Client: The target is a DUF664 domain-containing protein from Bacillaceae: MNMYCQSAFHQLEVVIASLSEIIGQLTEEDMQLRPTRGKYSIGELLAHIATIPAADGYITEGASKEKMERFYETVNMKSKDEILDHLFHNFAQLKAQFEYYTEEELQEETTSWWDVRYTRYEWLVQIVAHMYHHRGQLQAMLVHSYNKDLEVLLFE

The starting minibinder is: RDREAEVREFLSVAYGVSPEDADEFLEAVRRIGDDEEARRAFLSRFARRVGGISERLLRALFDYVLRSQ

In silico complex, binder last:
């Protein structure tokens, strides 16, 4: 894996570890907390986050809308334990996927079903941003809606 | 499901950890449990030996397996 992908996966490692620590400090009751009607609960946001490395891994390969719809139909995470299971599994599969790309393949562009075209490397950069975006959302929900200022380092 | 199998796969697939080192990690979870001093010492040593994976992520994996027991 080239040094640029190694750096991106290091940042994903940080977000995965911190999310695992956050989940470990939440109760199953906390997962049901919903700051805003019609928007994510804590558990729904966490399930979404745990799905990202798999979903965005498929997008990096040019997955069609139909493939993504079928994938999302299979996603069924209800408990903390199920969310952790998927978070670790999906991260590992994403890392393995990028270990297999040659330098040439990393520079090839793929197009998402909503017509965004990036190199595979830029898709990886977007995956990092996507995970951190939602960790920020999660932190804001916990702290500002529920006064849950957990003792978790968000960075190194 | 079987969190030991998940962690063995995680270590192998994401970090190229040998089956022998993965066995040692999983045996350490069973042996050490919640003993914080022993856990910290083990994780530090394991991280240095296998390389490429942080002590922080190894602790998350350790705890993930431990909580399933």
């Amino acid at each position: 894996m080239n040094m640029y992908c190694q750096s991106a996966f290091h940042q994903l490692e940080v977000v995965i570890a911190s999310l695992s620590e956050i989940i470990g400090q939440l109760t199953e009751e906390d997962m049901q907390l919903r700051p805003t009607r019609g928007k994510y609960s804590i558990g729904e946001l966490l399930a979404h986050i745990a799905t990202i490395p798999a979903a965005d891994g498929y997008i990096t390969e040019g997955a069609s809308k139909e493939k993504m719809e079928r994938f999302y139909e299979t996603v069924n995470m209800k408990s903390k334990d199920e969310i952790l299971d998927h978070l670790f599994h999906n991260f590992a599969q994403l890392k393995a996927q990028f270990e297999y790309y040659t330098e040439e393949e990393l520079q090839e562009e793929t197009t998402s079903w909503w017509d965004v075209r990036y190199t595979r490397y830029e898709w990886l950069v977007q995956i990092v941003a996507h995970m951190y975006h939602h960790r920020g959302q999660l932190q804001a929900m916990l702290v500002h809606s529920y006064n849950k200022d957990l003792e978790v380092l968000l960075f190194e | 499901r079987d969190r030991e199998a998940e962690v063995r796969e995680f270590l192998s697939v994401a970090y190229g950890v040998s089956p022998e080192d993965a066995d040692e990690f999983l045996e350490a979870v069973r042996r050490i449990g919640d003993d914080e001093e022993a856990r910290r010492a083990f994780l530090s040593r394991f991280a240095r030996r296998v390389g490429g994976i942080s002590e922080r992520l190894l602790r998350a994996l350790f705890d993930y397996v431990l909580r399933s027991q």

Where do they meet?

Consultant: Binder helices 1 and 4 lie against the target's helical stretches Glu13 to Glu21 and Lys80 to Glu99, and a loop around its Leu153. Every structure and binding effect here is computed by a prediction model, not measured.

Client: Binder Tyr15 hydrogen-bonds to target Glu13 and rests against Phe91 and Lys95. Which way would Tyr15Met move binding?

Consultant: Sharply downward, as predicted. Methionine touches Glu13 but cannot replace the hydroxyl's bond, and binder Ser54 loses its bonds to Glu13 too.

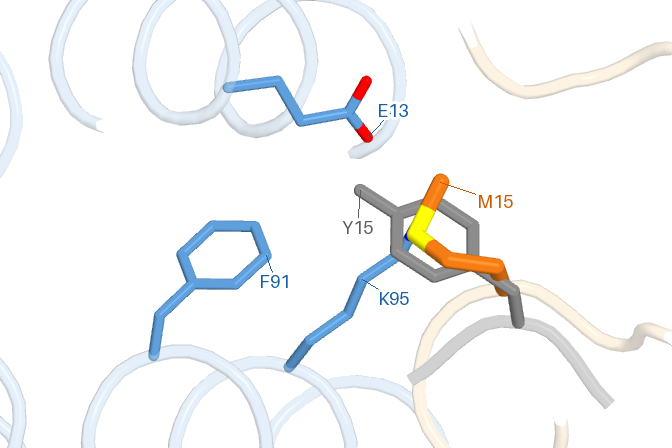
Tyr15Met beside target Glu13, Phe91 and Lys95, with the old side chain gray, the new one orange and target residues blue. Throughout, dashed lines are the polar contacts of just the one model drawn; some don't hold up in repeat predictions, and the text doesn't count them.

Client: Binder Arg56 forms a salt bridge with target Glu21, bonds to Leu153's backbone and contacts Ala17 and Ser18. Glu6 grazes target His89, and Ala60 grazes Ser20 and Phe88. Do Glu6His, Arg56Ser and Ala60Leu together weaken or strengthen the grip?

Consultant: They greatly weaken the predicted grip, leaving no reliable placement. Serine probably cannot span arginine's reach, but no replacement is isolated.

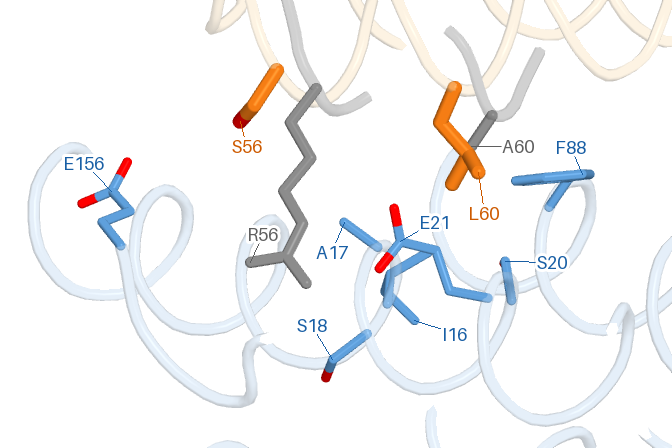
Arg56Ser and Ala60Leu near target Ala17, Ser20, Glu21 and Phe88.

Client: Rate Ala60Gly alone for affinity, given that light contact.

Consultant: Strongly negative, most likely. Glycine grazes the same residues, so local contacts don't explain it; its flexibility may unsettle helix 4.

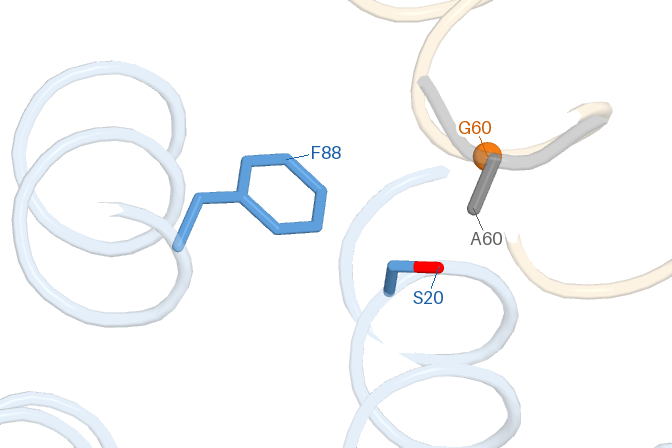
Ala60Gly near target Ser20 and Phe88.

Client: Binder Arg3 makes a salt bridge with target Asp81. Where would Arg3Tyr take binding?

Consultant: Upward, in the model, and this mutant becomes the baseline. Tyrosine both hydrogen-bonds to Asp81 and lies against it, perhaps fitting more snugly than flexible arginine.

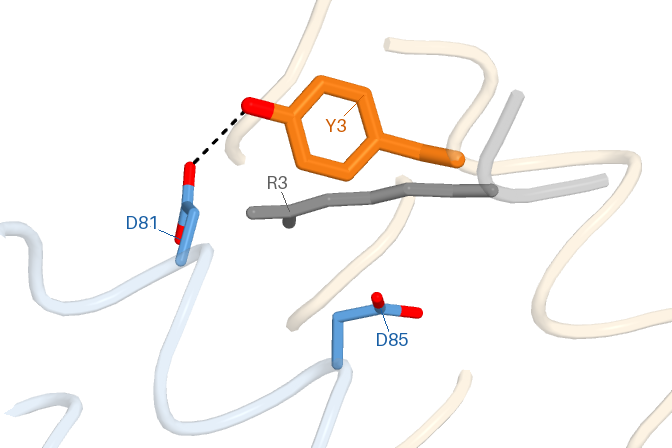
Arg3Tyr with target Asp81 and Asp85.

Client: Binder Leu57 touches target Glu13 and Ala17, while Arg49 and Ser68 have no lasting contact. Do Arg49Lys, Leu57Phe and Ser68Gly loosen or tighten the hold?

Consultant: They are expected to loosen it greatly. Phenylalanine reaches target Ile16, Phe88 and Phe91, possibly crowding them. The other two stay off the interface but could affect the fold.

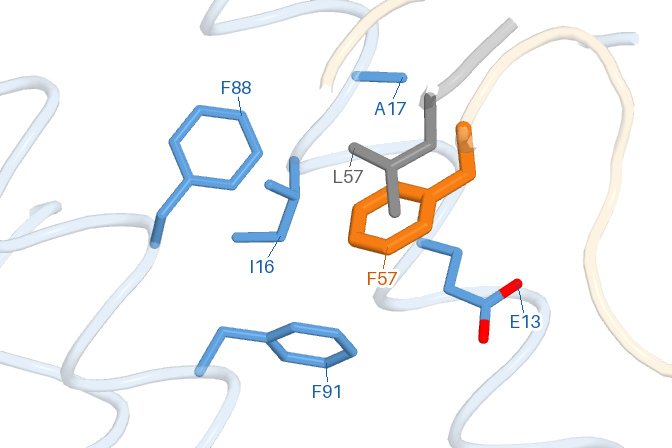
Leu57Phe among target Glu13, Ile16, Ala17, Phe88 and Phe91.

Client: Binder Arg1 touches target Glu82 and pairs with Asp85; Val13 sits against target Ala92. How do Arg1Asp and Val13Ala rate?

Consultant: Negative for predicted affinity. Aspartate leaves the acidic patch, plausibly repelled, and alanine only skims target Gln93 and Ala96. Either loss could matter.

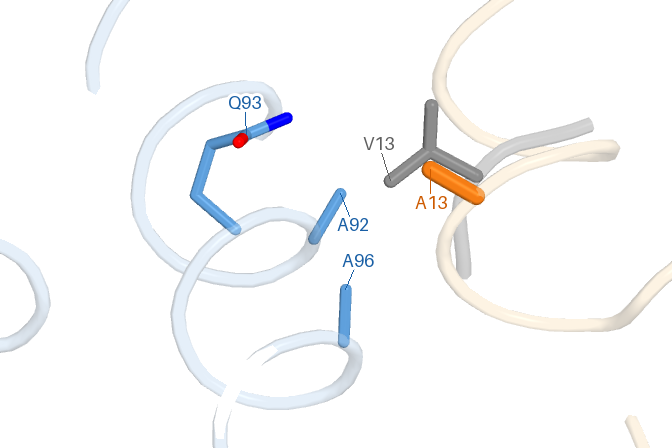
Val13Ala near target Ala92, Gln93 and Ala96.

Client: Which way does Leu57Phe move binding by itself, from leucine's place against target Glu13 and Ala17?

Consultant: Far downward, by prediction, so it could account for the triple mutant's decline. The ring adds contacts, but binder Tyr3 loses target Asp81, suggesting that the bulk shifts the whole binder.

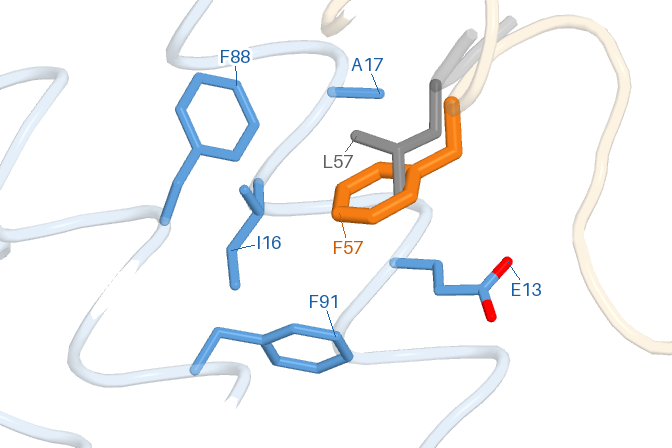
Leu57Phe with target Glu13, Ile16, Ala17, Phe88 and Phe91.

Client: Does Arg1Met, replacing the partner of target Glu82 and Asp85, weaken or strengthen the grip?

Consultant: Neither; the modelled grip is essentially unchanged, and the baseline stays. Methionine lies along target Asp81, Glu82 and Asp85, apparently making up for the salt bridge.

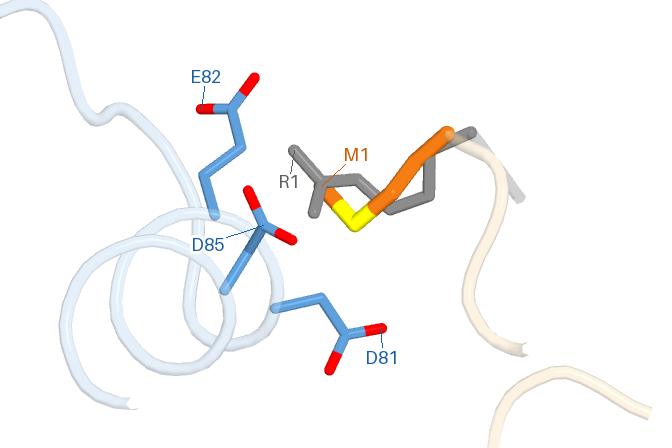
Arg1Met beside target Asp81, Glu82 and Asp85.

Client: Rate Arg56Pro, at the residue linking target Glu21 and Leu153.

Consultant: Negative, the prediction says. Proline merely brushes target Ala17. Losing both the charge pair and the backbone bond is the likely cost.

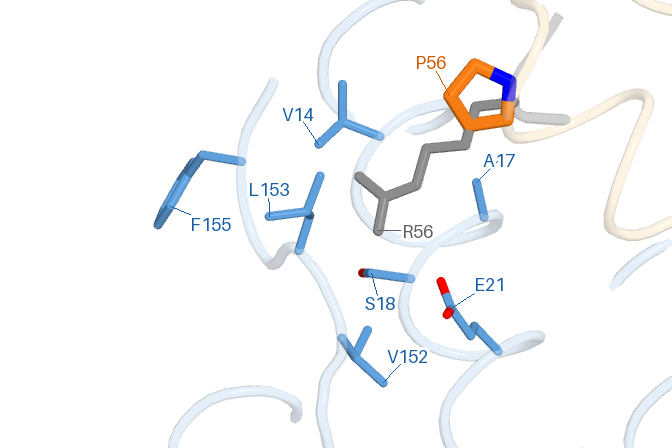
Arg56Pro near target Ala17, Ser18, Glu21 and Leu153.

Client: Where would Arg1Ile, Tyr15Arg and Ala60Asn send binding? The originals meet target Glu82 and Asp85, Glu13 and Phe91, and, faintly, Ser20, respectively.

Consultant: Steeply downward in the model, with no trustworthy binding position. Losing Tyr15 is a suspect, though the three can't be separated.

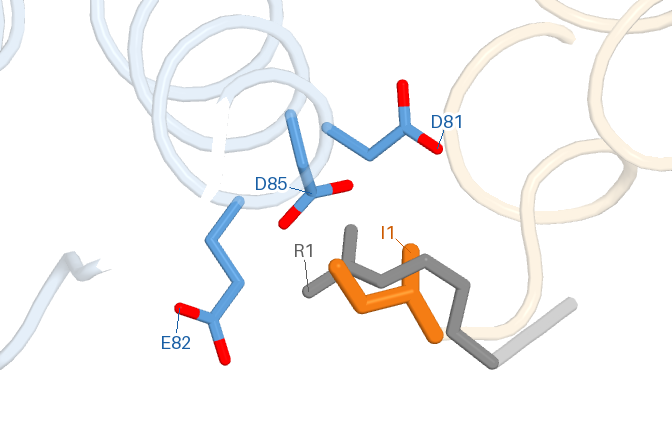
Arg1Ile near target Asp81, Glu82 and Asp85.

Client: Do Arg1His and Tyr15Leu, at those same Asp85 and Glu13 contacts on the target, weaken or strengthen the grip?

Consultant: A much weaker grip is predicted. Histidine hardly reaches target Asp85, and leucine just skims Lys95. Like methionine at 15, leucine cannot bond to Glu13, which may be the common problem.

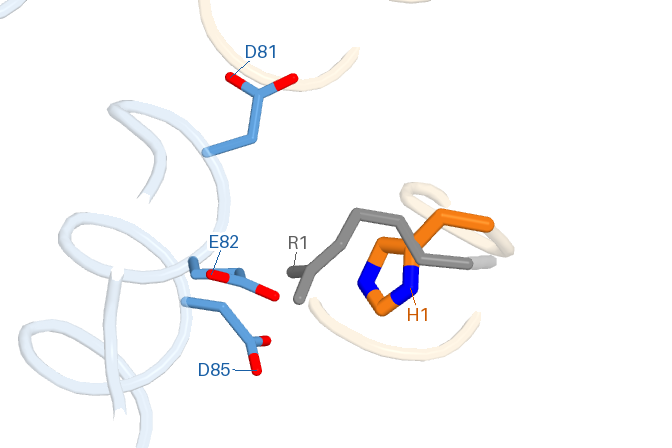
Arg1His near target Asp81, Glu82 and Asp85.

Client: Binder Glu6 now lies against target Asp85, Leu57 against Glu13 and Ala17, and Leu61 against Phe88. Rate Glu6Tyr, Leu57Ser and Leu61Ile.

Consultant: Very negative, most likely. Tyrosine contacts target Asp85 and His89, but serine and isoleucine scarcely reach the leucines' partners, probably loosening helix 4.

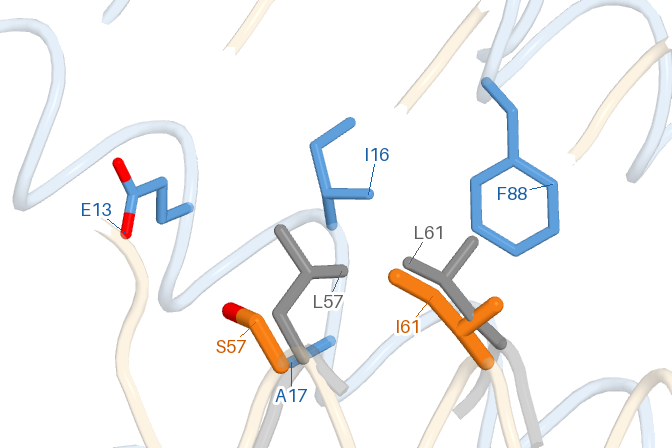
Leu57Ser and Leu61Ile facing target Glu13, Ile16, Ala17 and Phe88.

Client: Binder Glu6 shares target Asp85's negative charge, and Tyr64 contacts target Asp81, Leu84 and Phe88. Which way do Glu6Arg and Tyr64Phe move binding?

Consultant: Upward, as computed, and both enter the baseline. Arginine forms a salt bridge with Asp85 and hydrogen-bonds to its backbone and to target His89. Phenylalanine keeps tyrosine's contacts and adds Asp85. Turning repulsion into attraction plausibly helps, though the replacements come together.

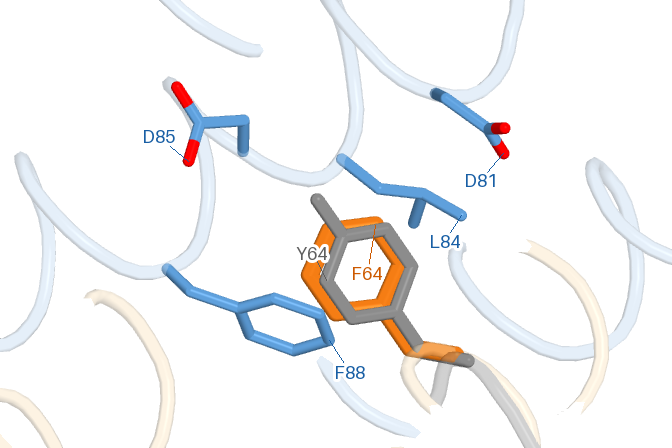
Tyr64Phe against target Asp81, Leu84, Asp85 and Phe88.

Client: Binder Tyr3 touches target Asp81 and Asp85, Ala14 touches Ala92 and bonds through its backbone to Lys95, and Phe64 covers Leu84 and Phe88. Do Tyr3His, Ala14Gly and Phe64Tyr loosen or tighten the hold?

Consultant: Neither, in the prediction, so none is kept. Histidine hydrogen-bonds to Asp81, glycine retains the backbone bond, and tyrosine still covers Leu84 and Phe88, perhaps preserving enough.

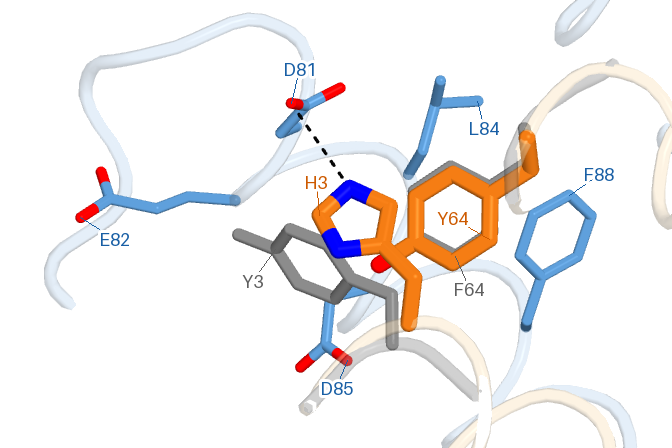
Phe64Tyr and Tyr3His near target Asp81, Leu84, Asp85 and Phe88.

Client: Rate Ala14Lys, Arg56Met and Arg67Lys. The originals bond to target Lys95, to Glu21 and Leu153, and to Asp81, respectively.

Consultant: Strongly negative for expected affinity. All those bonds vanish. Methionine touches target Val14, Ala17 and Glu156, but presumably cannot substitute for a charged group. The cost may be shared.

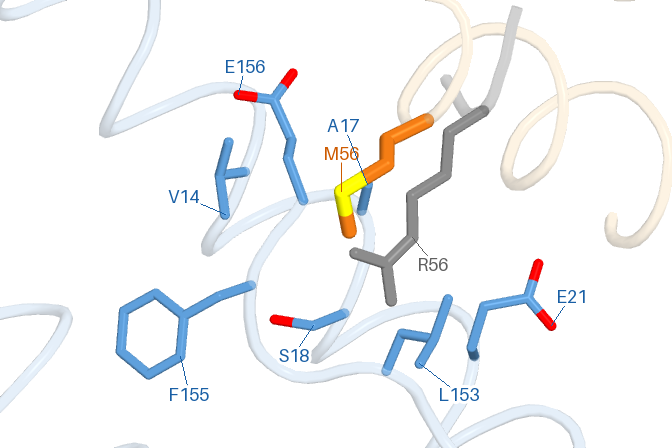
Arg56Met near target Val14, Ala17, Glu21, Leu153 and Glu156.

Client: Binder Phe10 contacts target Phe88, Phe91 and Ala92; Arg1 now lacks a steady partner, as does Asp63. Where do Arg1Met, Phe10Val and Asp63Leu take binding?

Consultant: Upward, the model predicts, and all three join the baseline. Methionine lies along target Asp81, Glu82 and Asp85, valine keeps only Phe88, and leucine stays off the interface. Binder Glu9 gains a hydrogen bond to target Gln93. Helix 1 may settle more closely, but no single replacement can be credited.

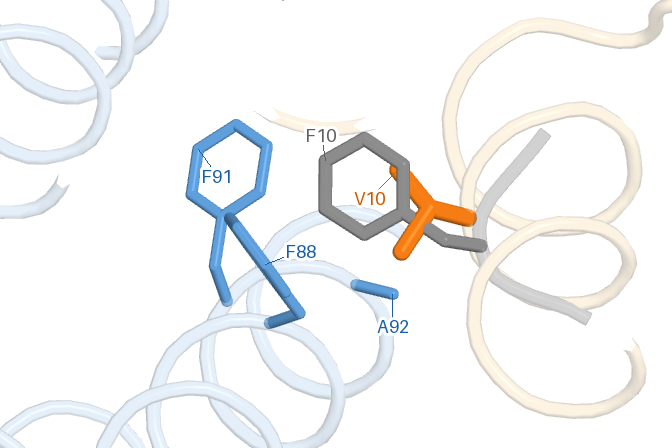
Phe10Val facing target Phe88, Phe91 and Ala92.

Client: Binder Phe64 rests on target Leu84, Asp85 and Phe88. Does Phe64Tyr alone weaken or strengthen the grip?

Consultant: Neither, as modelled, so phenylalanine stays. The hydroxyl bonds to Asp85 without evident benefit. That hints that Glu6Arg drove the earlier paired gain.

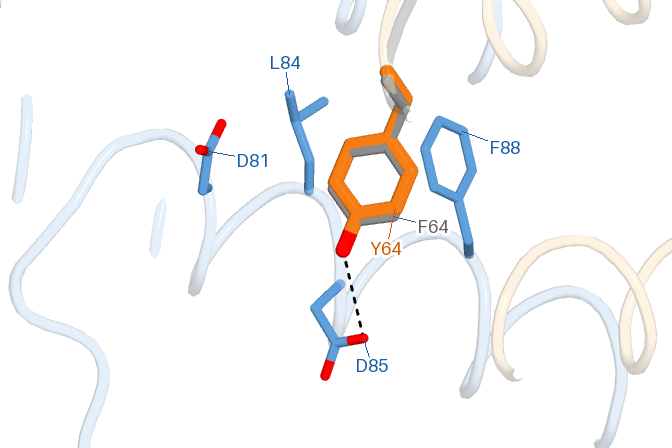
Phe64Tyr with target Asp81, Leu84, Asp85 and Phe88.

Client: Binder Tyr3 bonds to target Asp81, Ser54 bonds to Glu13, and Leu61 touches Phe88. Rate Tyr3Arg, Ser54Tyr and Leu61Lys.

Consultant: Very negative, most likely; the model cannot place this mutant with confidence. Tyrosine may be too large for serine's spot, and lysine brings charge to a hydrophobic contact, but neither is isolated.

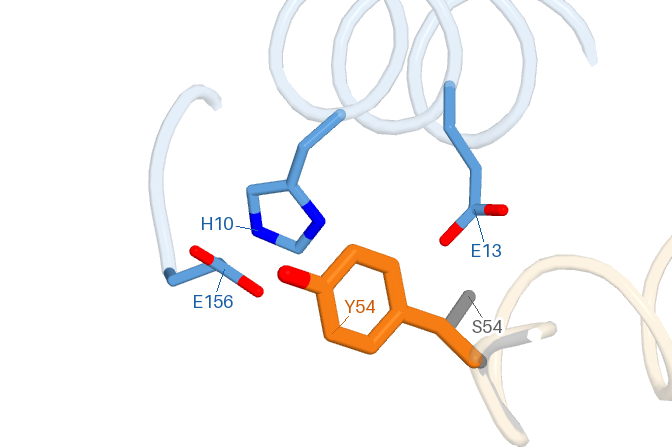
Ser54Tyr, laid onto the earlier design's pose, near target His10, Glu13 and Glu156.

Client: Binder Leu57 touches target Glu13, and Phe64 touches Leu84, Asp85 and Phe88. Which way do Leu57Val and Phe64Leu move binding?

Consultant: Downward, by prediction. Valine keeps Glu13, but Leu64 loses Asp85, and binder Ser54 loses its backbone bond to Glu13. The smaller side chains probably fill the interface less well.

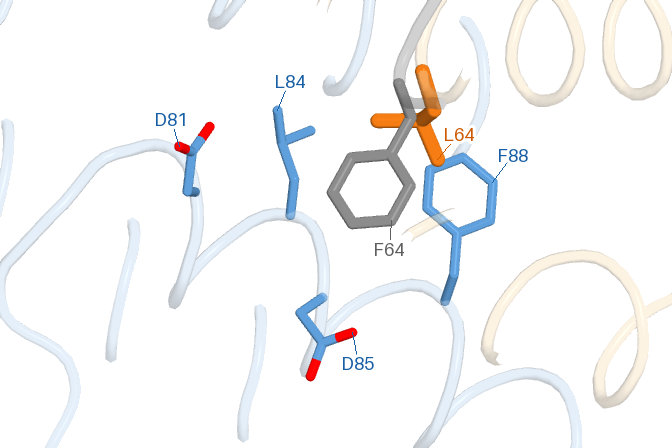
Phe64Leu near target Asp81, Leu84, Asp85 and Phe88.

Client: Which design comes out best?

Consultant: The one carrying Arg1Met, Arg3Tyr, Glu6Arg, Phe10Val, Asp63Leu and Tyr64Phe, with a confidently modelled interface and predicted binding far better than the start's: MDYEARVREVLSVAYGVSPEDADEFLEAVRRIGDDEEARRAFLSRFARRVGGISERLLRALFLFVLRSQ

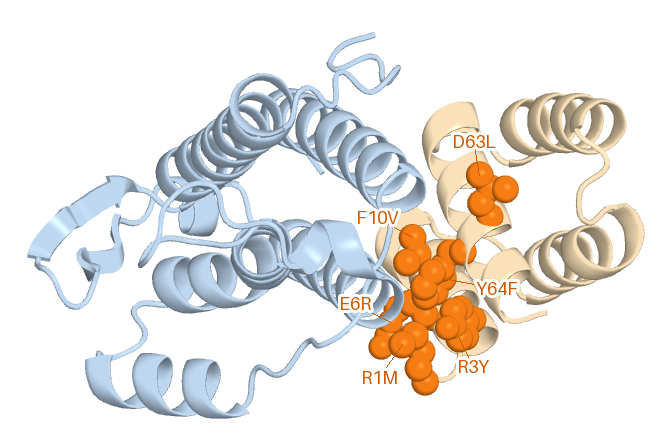
The final complex, with the target pale blue, the binder pale orange and side chains that differ from the start as orange spheres.

Client: What does this target want from a binder?

Consultant: The predictions favor binder Tyr15 and Ser54 bonding to target Glu13, and Arg56 linking Glu21 to Leu153's backbone. Around the target's Leu84 and Phe88 they favor hydrophobic side chains: leucine at binder position 61 and either phenylalanine or tyrosine at 64, with valine sufficient at 10. Along its Asp81 to His89 stretch they favor Tyr3 and Arg6, with methionine accommodated at 1. They favor keeping Leu57 and Ala60, and avoiding extra bulk at 57, glycine at 60, acidic residues facing Asp85, and replacements that give up the bonds at 15 or 56. Evidence for positions 6, 10, 54 and 61 comes only from combined replacements, so those preferences are less certain.